The target is a tetratricopeptide repeat protein from the Bacteroidota/Chlorobiota group, or possibly one domain of it. The site spans several helices and their connecting loops, mixing aromatic side chains with charged ones.

Target sequence: MQNTRLEQLKQYLLNEPDDSFLKYAIATEYIKLDQLDEALNYFTELVTTDENYVGTYYHLGKLYEKLSKKDDAEATYKKGLMIARKAGKMHAAAELQQALNSVLGLDYEDD

The binder is a nanobody, and it starts as: QVQLVESGGGLVQAGDSLRLSCAASGLTFSNAISGWFRQAPGREREFVASISWDGSTSYGTDSVKGRFAISRDNAKNTMYLQMNSLKPEDTAVYYCAAISLEMGVPPDLYWGQGTQVTVSS

Folding the sequences together gives this model.
Amino acid sequence: MQNTRLEQLKQYLLNEPDDSFLKYAIATEYIKLDQLDEALNYFTELVTTDENYVGTYYHLGKLYEKLSKKDDAEATYKKGLMIARKAGKMHAAAELQQALNSVLGLDYEDD
Amino acid sequence: QVQLVESGGGLVQAGDSLRLSCAASGLTFSNAISGWFRQAPGREREFVASISWDGSTSYGTDSVKGRFAISRDNAKNTMYLQMNSLKPEDTAVYYCAAISLEMGVPPDLYWGQGTQVTVSS
């Protein structure tokens, strides 16, 4: 059966279970294999362990959209937006705001 | 448009040190999670070391722990692997790798072309 880079990465992760590179690499491989629920498991763990890494929230939100889980995507973008603003990362905040608006189907006029 | 370029490889004697460099363009190491892999002839590529966005580091096997050190210089957008007390079993092509989580593009794993390290006894 498929003996893949994925299985090798998972073996290395057993030896270094907190390594974020290996977790992101595994998640990326799962996306390439269209095993989106497995990728989701890794991304949801990563927002817990690397909670201030803003890029994770954007991609987790996009993954939820691909899975047709709009409520989860909305919640994810809102959290990422809060983290980005707190960290003063203005470009990231703008991108997360645009993703949030897109999921909500909103033009942002009433603020 | 991401490009990772390794340098610093060469032929050395057992016990020597080498420092590998990986220069990046199209990707910023301070916003990425990156690392080093190696591939000996006839073998699968193996994980050597990683450095996360916040600077935390991890190492693949007990044989490299304490001998190798990963680091980066954000001002030069360059990642390093310091390899001390080299052994013949460290002979391999060493690859720089990085995961881009830039917004607006799908996540992807990028690889350099590799630099040869040969350790003779």
């Amino acid at each position: 059966m498929q003996n893949t880079r994925l299985e090798q990465l998972k073996q290395y992760l057993l030896n270094e279970p907190d390594d974020s590179f290996l977790k992101y690499a595994i998640a990326t491989e799962y996306i390439k294999l269209d095993q989106l629920d497995e990728a989701l498991n890794y991304f949801t763990e990563l927002v817990t362990t690397d909670e201030n890494y803003v890029g994770t929230y954007y991609h987790l939100g996009k993954l939820y959209e691909k899975l047709s889980k709009k409520d989860d995507a909305e919640a994810t973008y809102k959290k990422g937006l809060m983290i980005a603003r707190k960290a003063g990362k203005m470009h990231a905040a703008a991108e997360l705001q645009q993703a949030l608006n897109s999921v909500l189907g909103l033009d942002y006029e009433d603020d | 448009q991401v490009q990772l370029v390794e340098s610093g490889g060469g032929l050395v004697q057992a016990g020597d040190s080498l420092r590998l460099s990986c220069a990046a363009s199209g990707l910023t190491f301070s916003n990425a999670i990156s690392g080093w892999f190696r591939q000996a002839p006839g073998r699968e590529r193996e994980f050597v070391a990683s450095i996360s966005w916040d600077g935390s580091t991890s190492y693949g096997t007990d044989s490299v722990k304490g001998r190798f050190a990963i680091s980066r210089d954000n001002a030069k957008n360059t990642m390093y692997l310091q390899m001390n007390s080299l052994k013949p079993e460290d002979t391999a092509v060493y690859y720089c790798a990085a995961i881009s989580l830039e917004m607006g593009v799908p996540p992807d794993l990028y690889w350099g072309q590799g630099t040869q390290v040969t350790v003779s006894s």

Numbering runs sequentially along each chain, not by an antibody scheme. Every substitution is in the binder, whose binding loops are CDR1, CDR2 and CDR3. All structures and effects on binding are computed, not measured.

## Variant 1

Problem: What comes of V to Y at position 105, in CDR3?

Solution: The calculation is indifferent, and the starting design stays. Both side chains only graze the target's H59, so the ring adds no real packing. Elsewhere, binder W111 loses its packing against target R5.

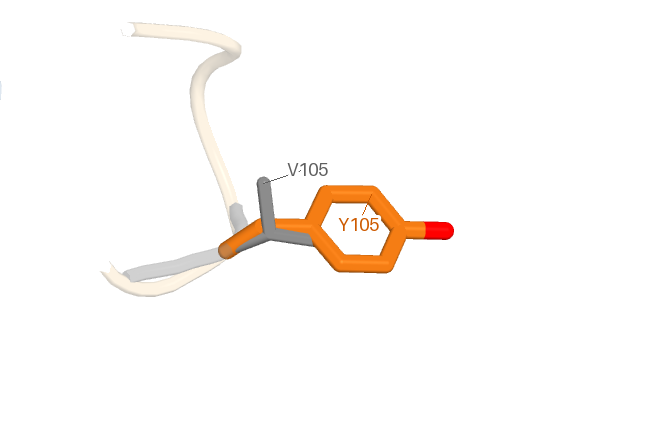
V to Y at position 105, old side chain gray and new orange; target residues, blue in close-ups, are too distant to appear here. Each close-up shows one of several predicted models, with close polar atoms joined by dashes; the text goes by what most predictions agree on, which may be fewer bonds.

## Variant 2

Problem: How does G to H at position 35, in CDR1, fare?

Solution: It is strongly disfavored by the calculation. The glycine lies just within reach of the target's F21, and the variant cannot be placed reliably on the target. There may be no room for a ring here.

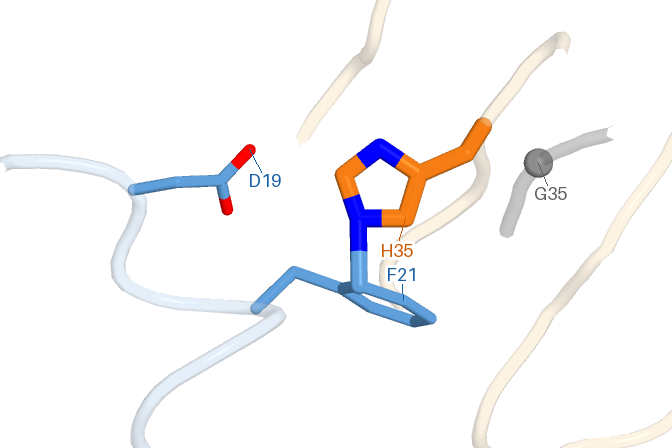
G to H at position 35, with target D19 and F21.

## Variant 3

Problem: What if S to N at position 58, in CDR2, joins V to S at position 105 and D to E at position 108, in CDR3?

Solution: The calculation favors the trio, which becomes the best design so far. Binder N58 keeps the hydrogen bonds to target E16 and D19, S105 still skims target H59, and E108 preserves the salt bridge to target K32. Binder I33 and L109 lose packing against target S20 and F21, respectively. These contacts do not explain the gain, and no single substitution can claim it.

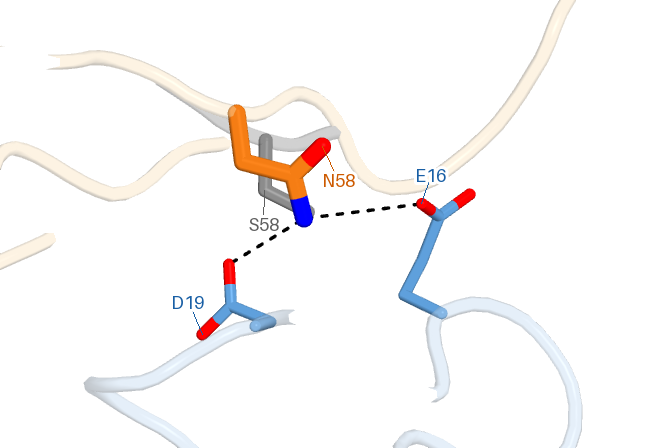
S to N at position 58, with target E16 and D19.

## Variant 4

Problem: What follows from N to L at position 58, in CDR2?

Solution: This substitution is disfavored. Leucine still rests against the target's D19 but cannot hydrogen-bond to it or to E16. Although binder F37 gains contact with target L22, a nonpolar side chain probably suits these acidic neighbors poorly.

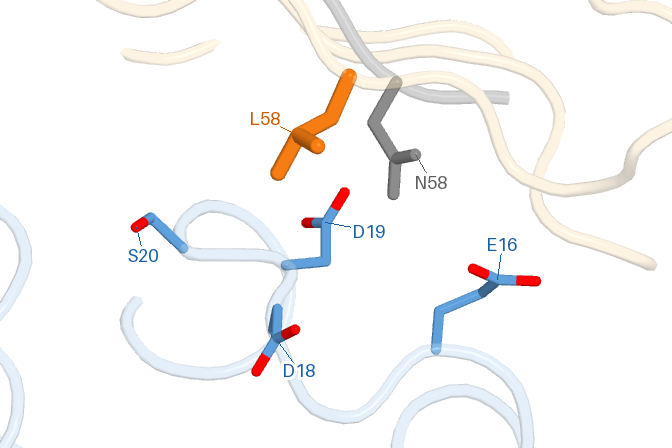
N to L at position 58, with target E16, D18, D19 and S20.

## Variant 5

Problem: Where does S to N at position 34, in CDR1, leave the design?

Solution: About where it was, so serine stays. Either residue only brushes the target's F21, and the amide finds no partner across the interface.

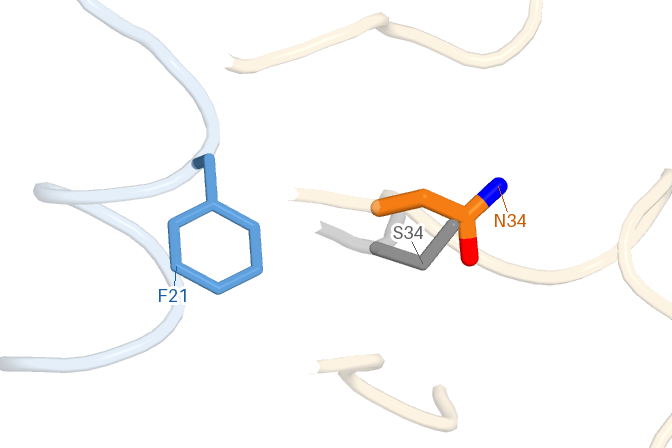
S to N at position 34, with target F21.

## Variant 6

Problem: In CDR3, what is the joint effect of L to F at position 101, M to L at position 103 and G to N at position 104?

Solution: Together they are disfavored by the calculation. F101 keeps leucine's packing against target Y24, Y53 and H59 but loses the backbone hydrogen bond to H59. L103 retains target Y58, A92 and E95 while giving up V54 and L96, and N104 adds a hydrogen bond to target Y58. Binder F37 also picks up target L22. The lost backbone bond may matter, but the substitutions cannot be judged separately.

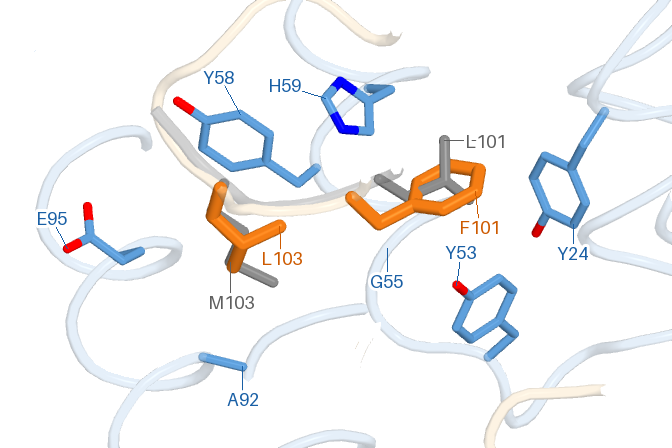
M to L at position 103 and L to F at position 101, with target residues including Y24, Y53, Y58 and H59.

## Variant 7

Problem: How is S to D at position 34, in CDR1, received?

Solution: It is neither favored nor disfavored, and is not kept. Aspartate, like serine and asparagine, scarcely meets the target's F21, suggesting that this side chain contributes little to the interface.

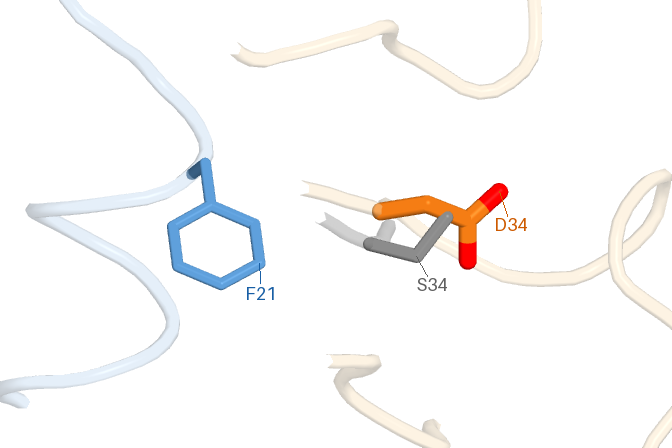
S to D at position 34, with target F21.

## Variant 8

Problem: What happens with N to H at position 58, in CDR2?

Solution: The calculation has no clear preference, so asparagine remains. Histidine lies against target D19 without the hydrogen bonds to E16 and D19, while binder I33 trades target Y53 for S20. Leucine loses the same bonds and is disfavored, so polarity may matter more here than those particular bonds.

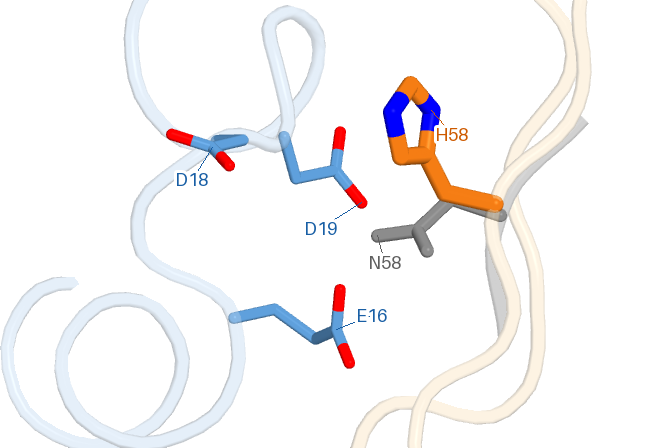
N to H at position 58, with target E16, D18 and D19.

## Variant 9

Problem: What results from I to A at position 33, W to S at position 53 and I to M at position 99, one in each CDR?

Solution: The calculation strongly disfavors the set, and no trustworthy complex emerges. Beforehand, I33 covers target F21, Y24 and Y53, W53 meets target N52 and Y53, and I99 meets target F21, Y24 and A25. Shrinking the first two plausibly strips packing from this aromatic patch, though each substitution's share is unknown.

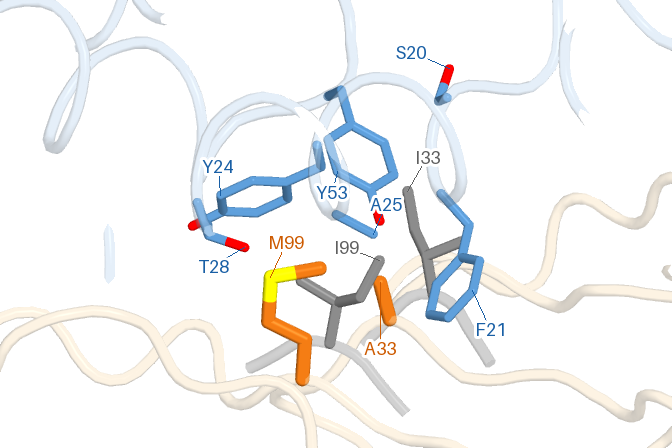
I to M at position 99 and I to A at position 33, with target residues including F21, Y24, A25 and Y53.

## Variant 10

Problem: What does S to F at position 52, in CDR2, do?

Solution: The variant is disfavored. Serine hardly reaches target S20, whereas phenylalanine packs against target Y24 and Y53, and binder F37 and R45 gain contacts too. However, binder F47 loses its packing with target Y12, and hydrogen bonds vanish from binder S50 to target D19 and from binder N58 to target E16. The ring seems to win its contacts by displacing others.

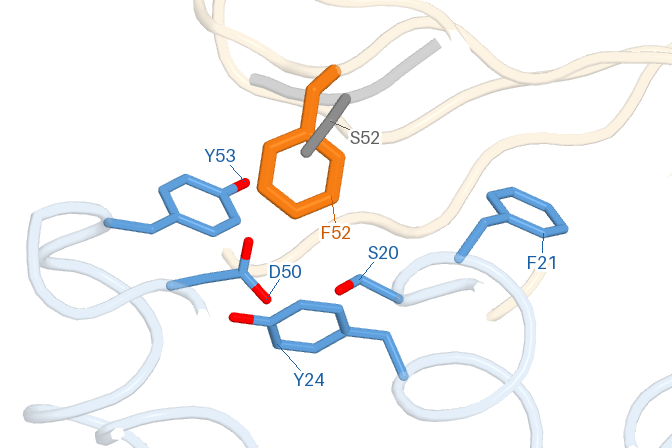
S to F at position 52, with target S20, F21, Y24, D50 and Y53.

## Variant 11

Problem: How does G to L at position 35, in CDR1, fare alongside I to Y at position 99 and P to I at position 107, in CDR3?

Solution: This combination is heavily disfavored, and its placement on the target is uncertain. In the best design so far, G35 borders target F21, I99 sits against target F21, Y24 and A25, and P107 against target T28, I31 and H59. All the replacements are larger, so crowding is a plausible cause, as with histidine at position 35.

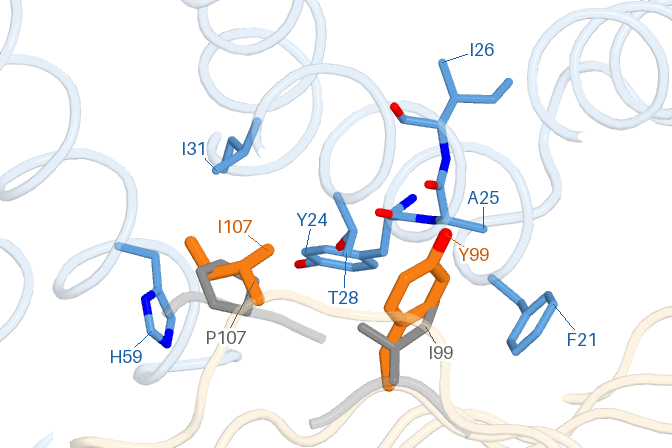
I to Y at position 99 and P to I at position 107, laid onto the earlier design's pose, with target residues including F21, Y24, I31 and H59.

## Variant 12

Problem: What comes of I to L at position 33, in CDR1?

Solution: Leucine is favored by the calculation and enters the best design so far. It keeps the packing against target F21, Y24 and Y53 and adds S20. Moving the branch farther from the backbone may let an equally large hydrophobic group fit this surface better.

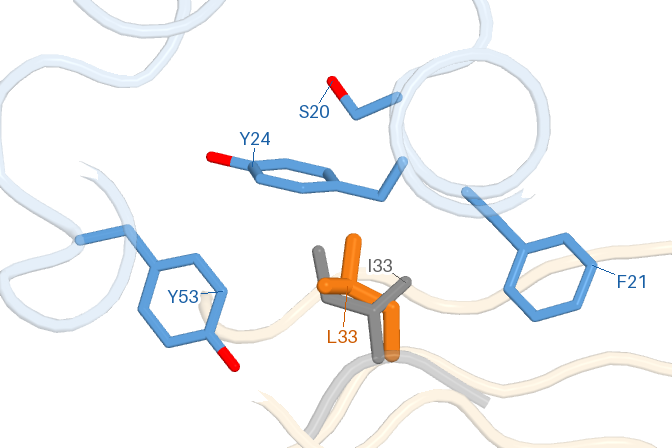
I to L at position 33, with target S20, F21, Y24 and Y53.

## Variant 13

Problem: What is the effect of E to D at position 102, in CDR3?

Solution: The calculation disfavors it. The side chain shortens, but the charge and the backbone hydrogen bond to target H59 both persist, so the contacts leave this result unexplained.

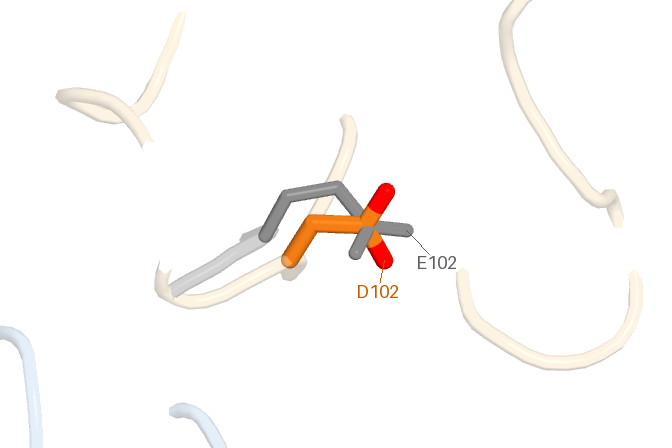
E to D at position 102, with no target residue near enough to draw.

## Variant 14

Problem: What if Y to F at position 59, in CDR2, accompanies M to R at position 103 and L to V at position 109, in CDR3?

Solution: They are disfavored by a wide margin. Binder position 59 stays at the fringe of target E16, and V109 gains packing against target A25 and T28. Methionine's contacts with target V54, Y58, A92, E95 and L96 give way to an arginine that only grazes H59 and E95. Binder E102 and G104 also lose their backbone bonds to target H59 and Y58. A charge in this largely nonpolar niche may unseat the loop, though arginine is not tested alone.

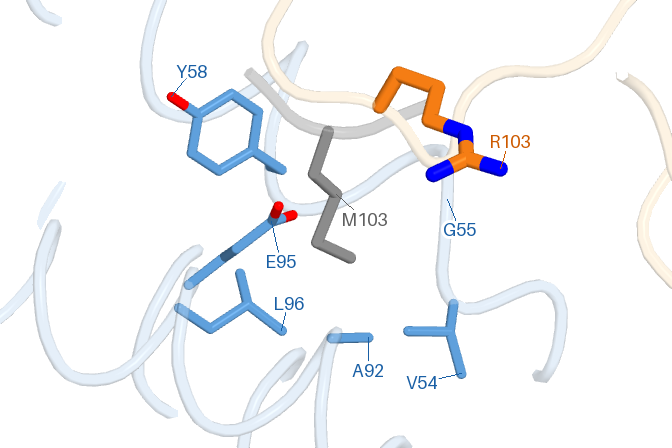
M to R at position 103, with target V54, G55, Y58, A92, E95 and L96.

## Variant 15

Problem: Where does P to S at position 106, in CDR3, lead?

Solution: To essentially no change in the calculation, so proline stays. Both residues make only glancing contact with target H59, and the loop apparently does not depend on this ring's stiffness.

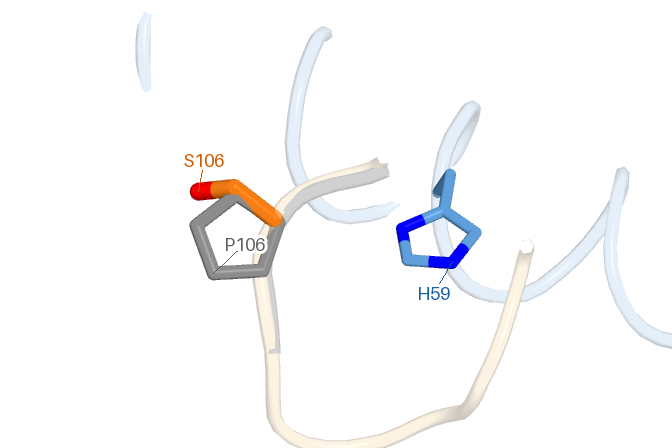
P to S at position 106, with target H59.

## Variant 16

Problem: How is S to N at position 52, in CDR2, received?

Solution: It comes out about even and is not carried forward. Serine lies at the edge of target S20 and D50, while asparagine hydrogen-bonds to D50. The new bond may merely repay the cost of taking polar groups out of water.

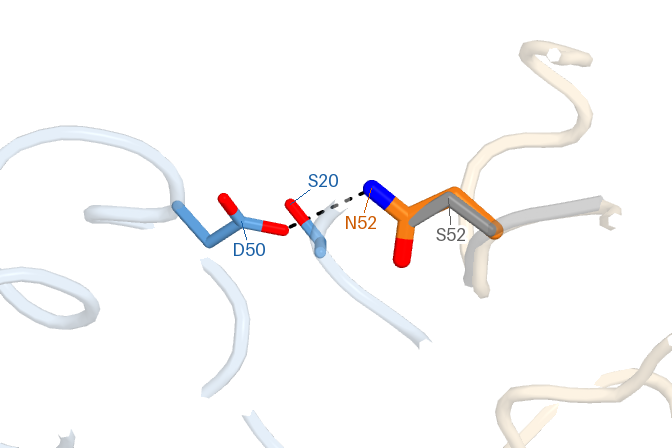
S to N at position 52, with target S20 and D50.

## Variant 17

Problem: What follows from M to P at position 103, in CDR3?

Solution: The calculation favors proline, and it is kept. It holds on to target Y58, A92 and E95 and exchanges V54 and L96 for G55. A backbone hydrogen bond to target H59 passes from binder E102 to S105. Proline may steady a loop shape that suits this niche, making methionine's longer reach unnecessary.

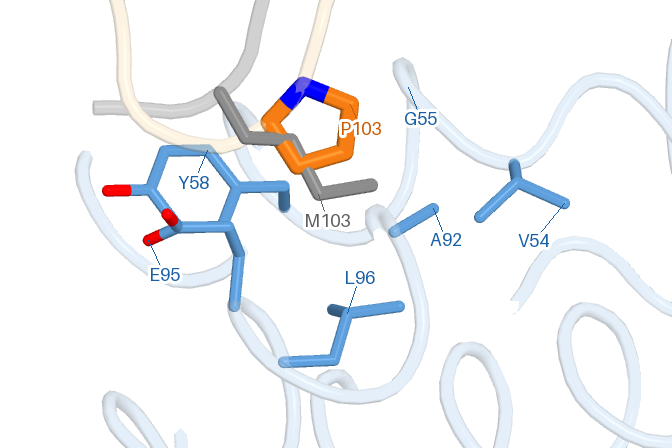
M to P at position 103, with target V54, G55, Y58, A92, E95 and L96.

## What the target wants

The best design overall is variant 17: QVQLVESGGGLVQAGDSLRLSCAASGLTFSNALSGWFRQAPGREREFVASISWDGSTNYGTDSVKGRFAISRDNAKNTMYLQMNSLKPEDTAVYYCAAISLEPGSPPELYWGQGTQVTVSS

It carries L33, N58, P103, S105 and E108. The calculation strongly favors it over the start, and its interface is predicted with confidence.

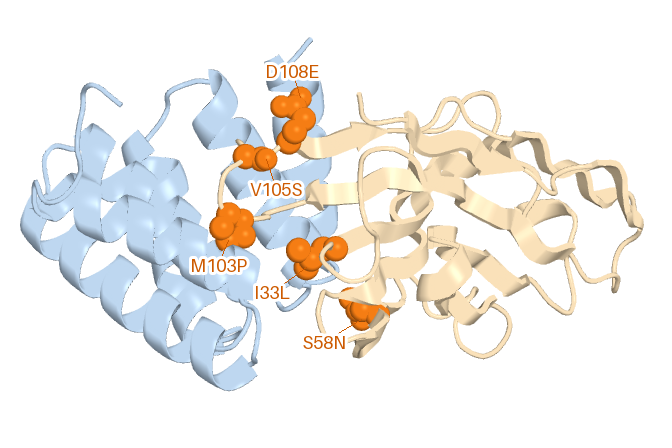
The final complex, target pale blue and binder pale orange, with side chains that differ from the start as orange spheres.

The predictions favor well-fitted hydrophobic side chains over the target's F21, Y24 and Y53, supplied by binder L33, I99 and L101 and flanked by W53. The binder's framework aromatics F37 and F47 extend this cover to target Y12. In CDR3, compact proline at position 103 suits the niche by target Y58 and A92, while the loop's backbone bonds to target H59.

Around that core, the predictions favor polar partners for the target's charges: binder S50 and N58 at the acidic E16 and D19 loop, and an acidic residue at binder position 108 opposite target K32. Binder positions 34, 105 and 106 tolerate the substitutions tried.

On the binder, the predictions argue against bulk at positions 35 and 52, leucine at 58 and aspartate at 102. Less certainly, because the evidence comes from combined substitutions, they discourage arginine at 103, replacing I99, and shrinking the side chains at 33 and 53.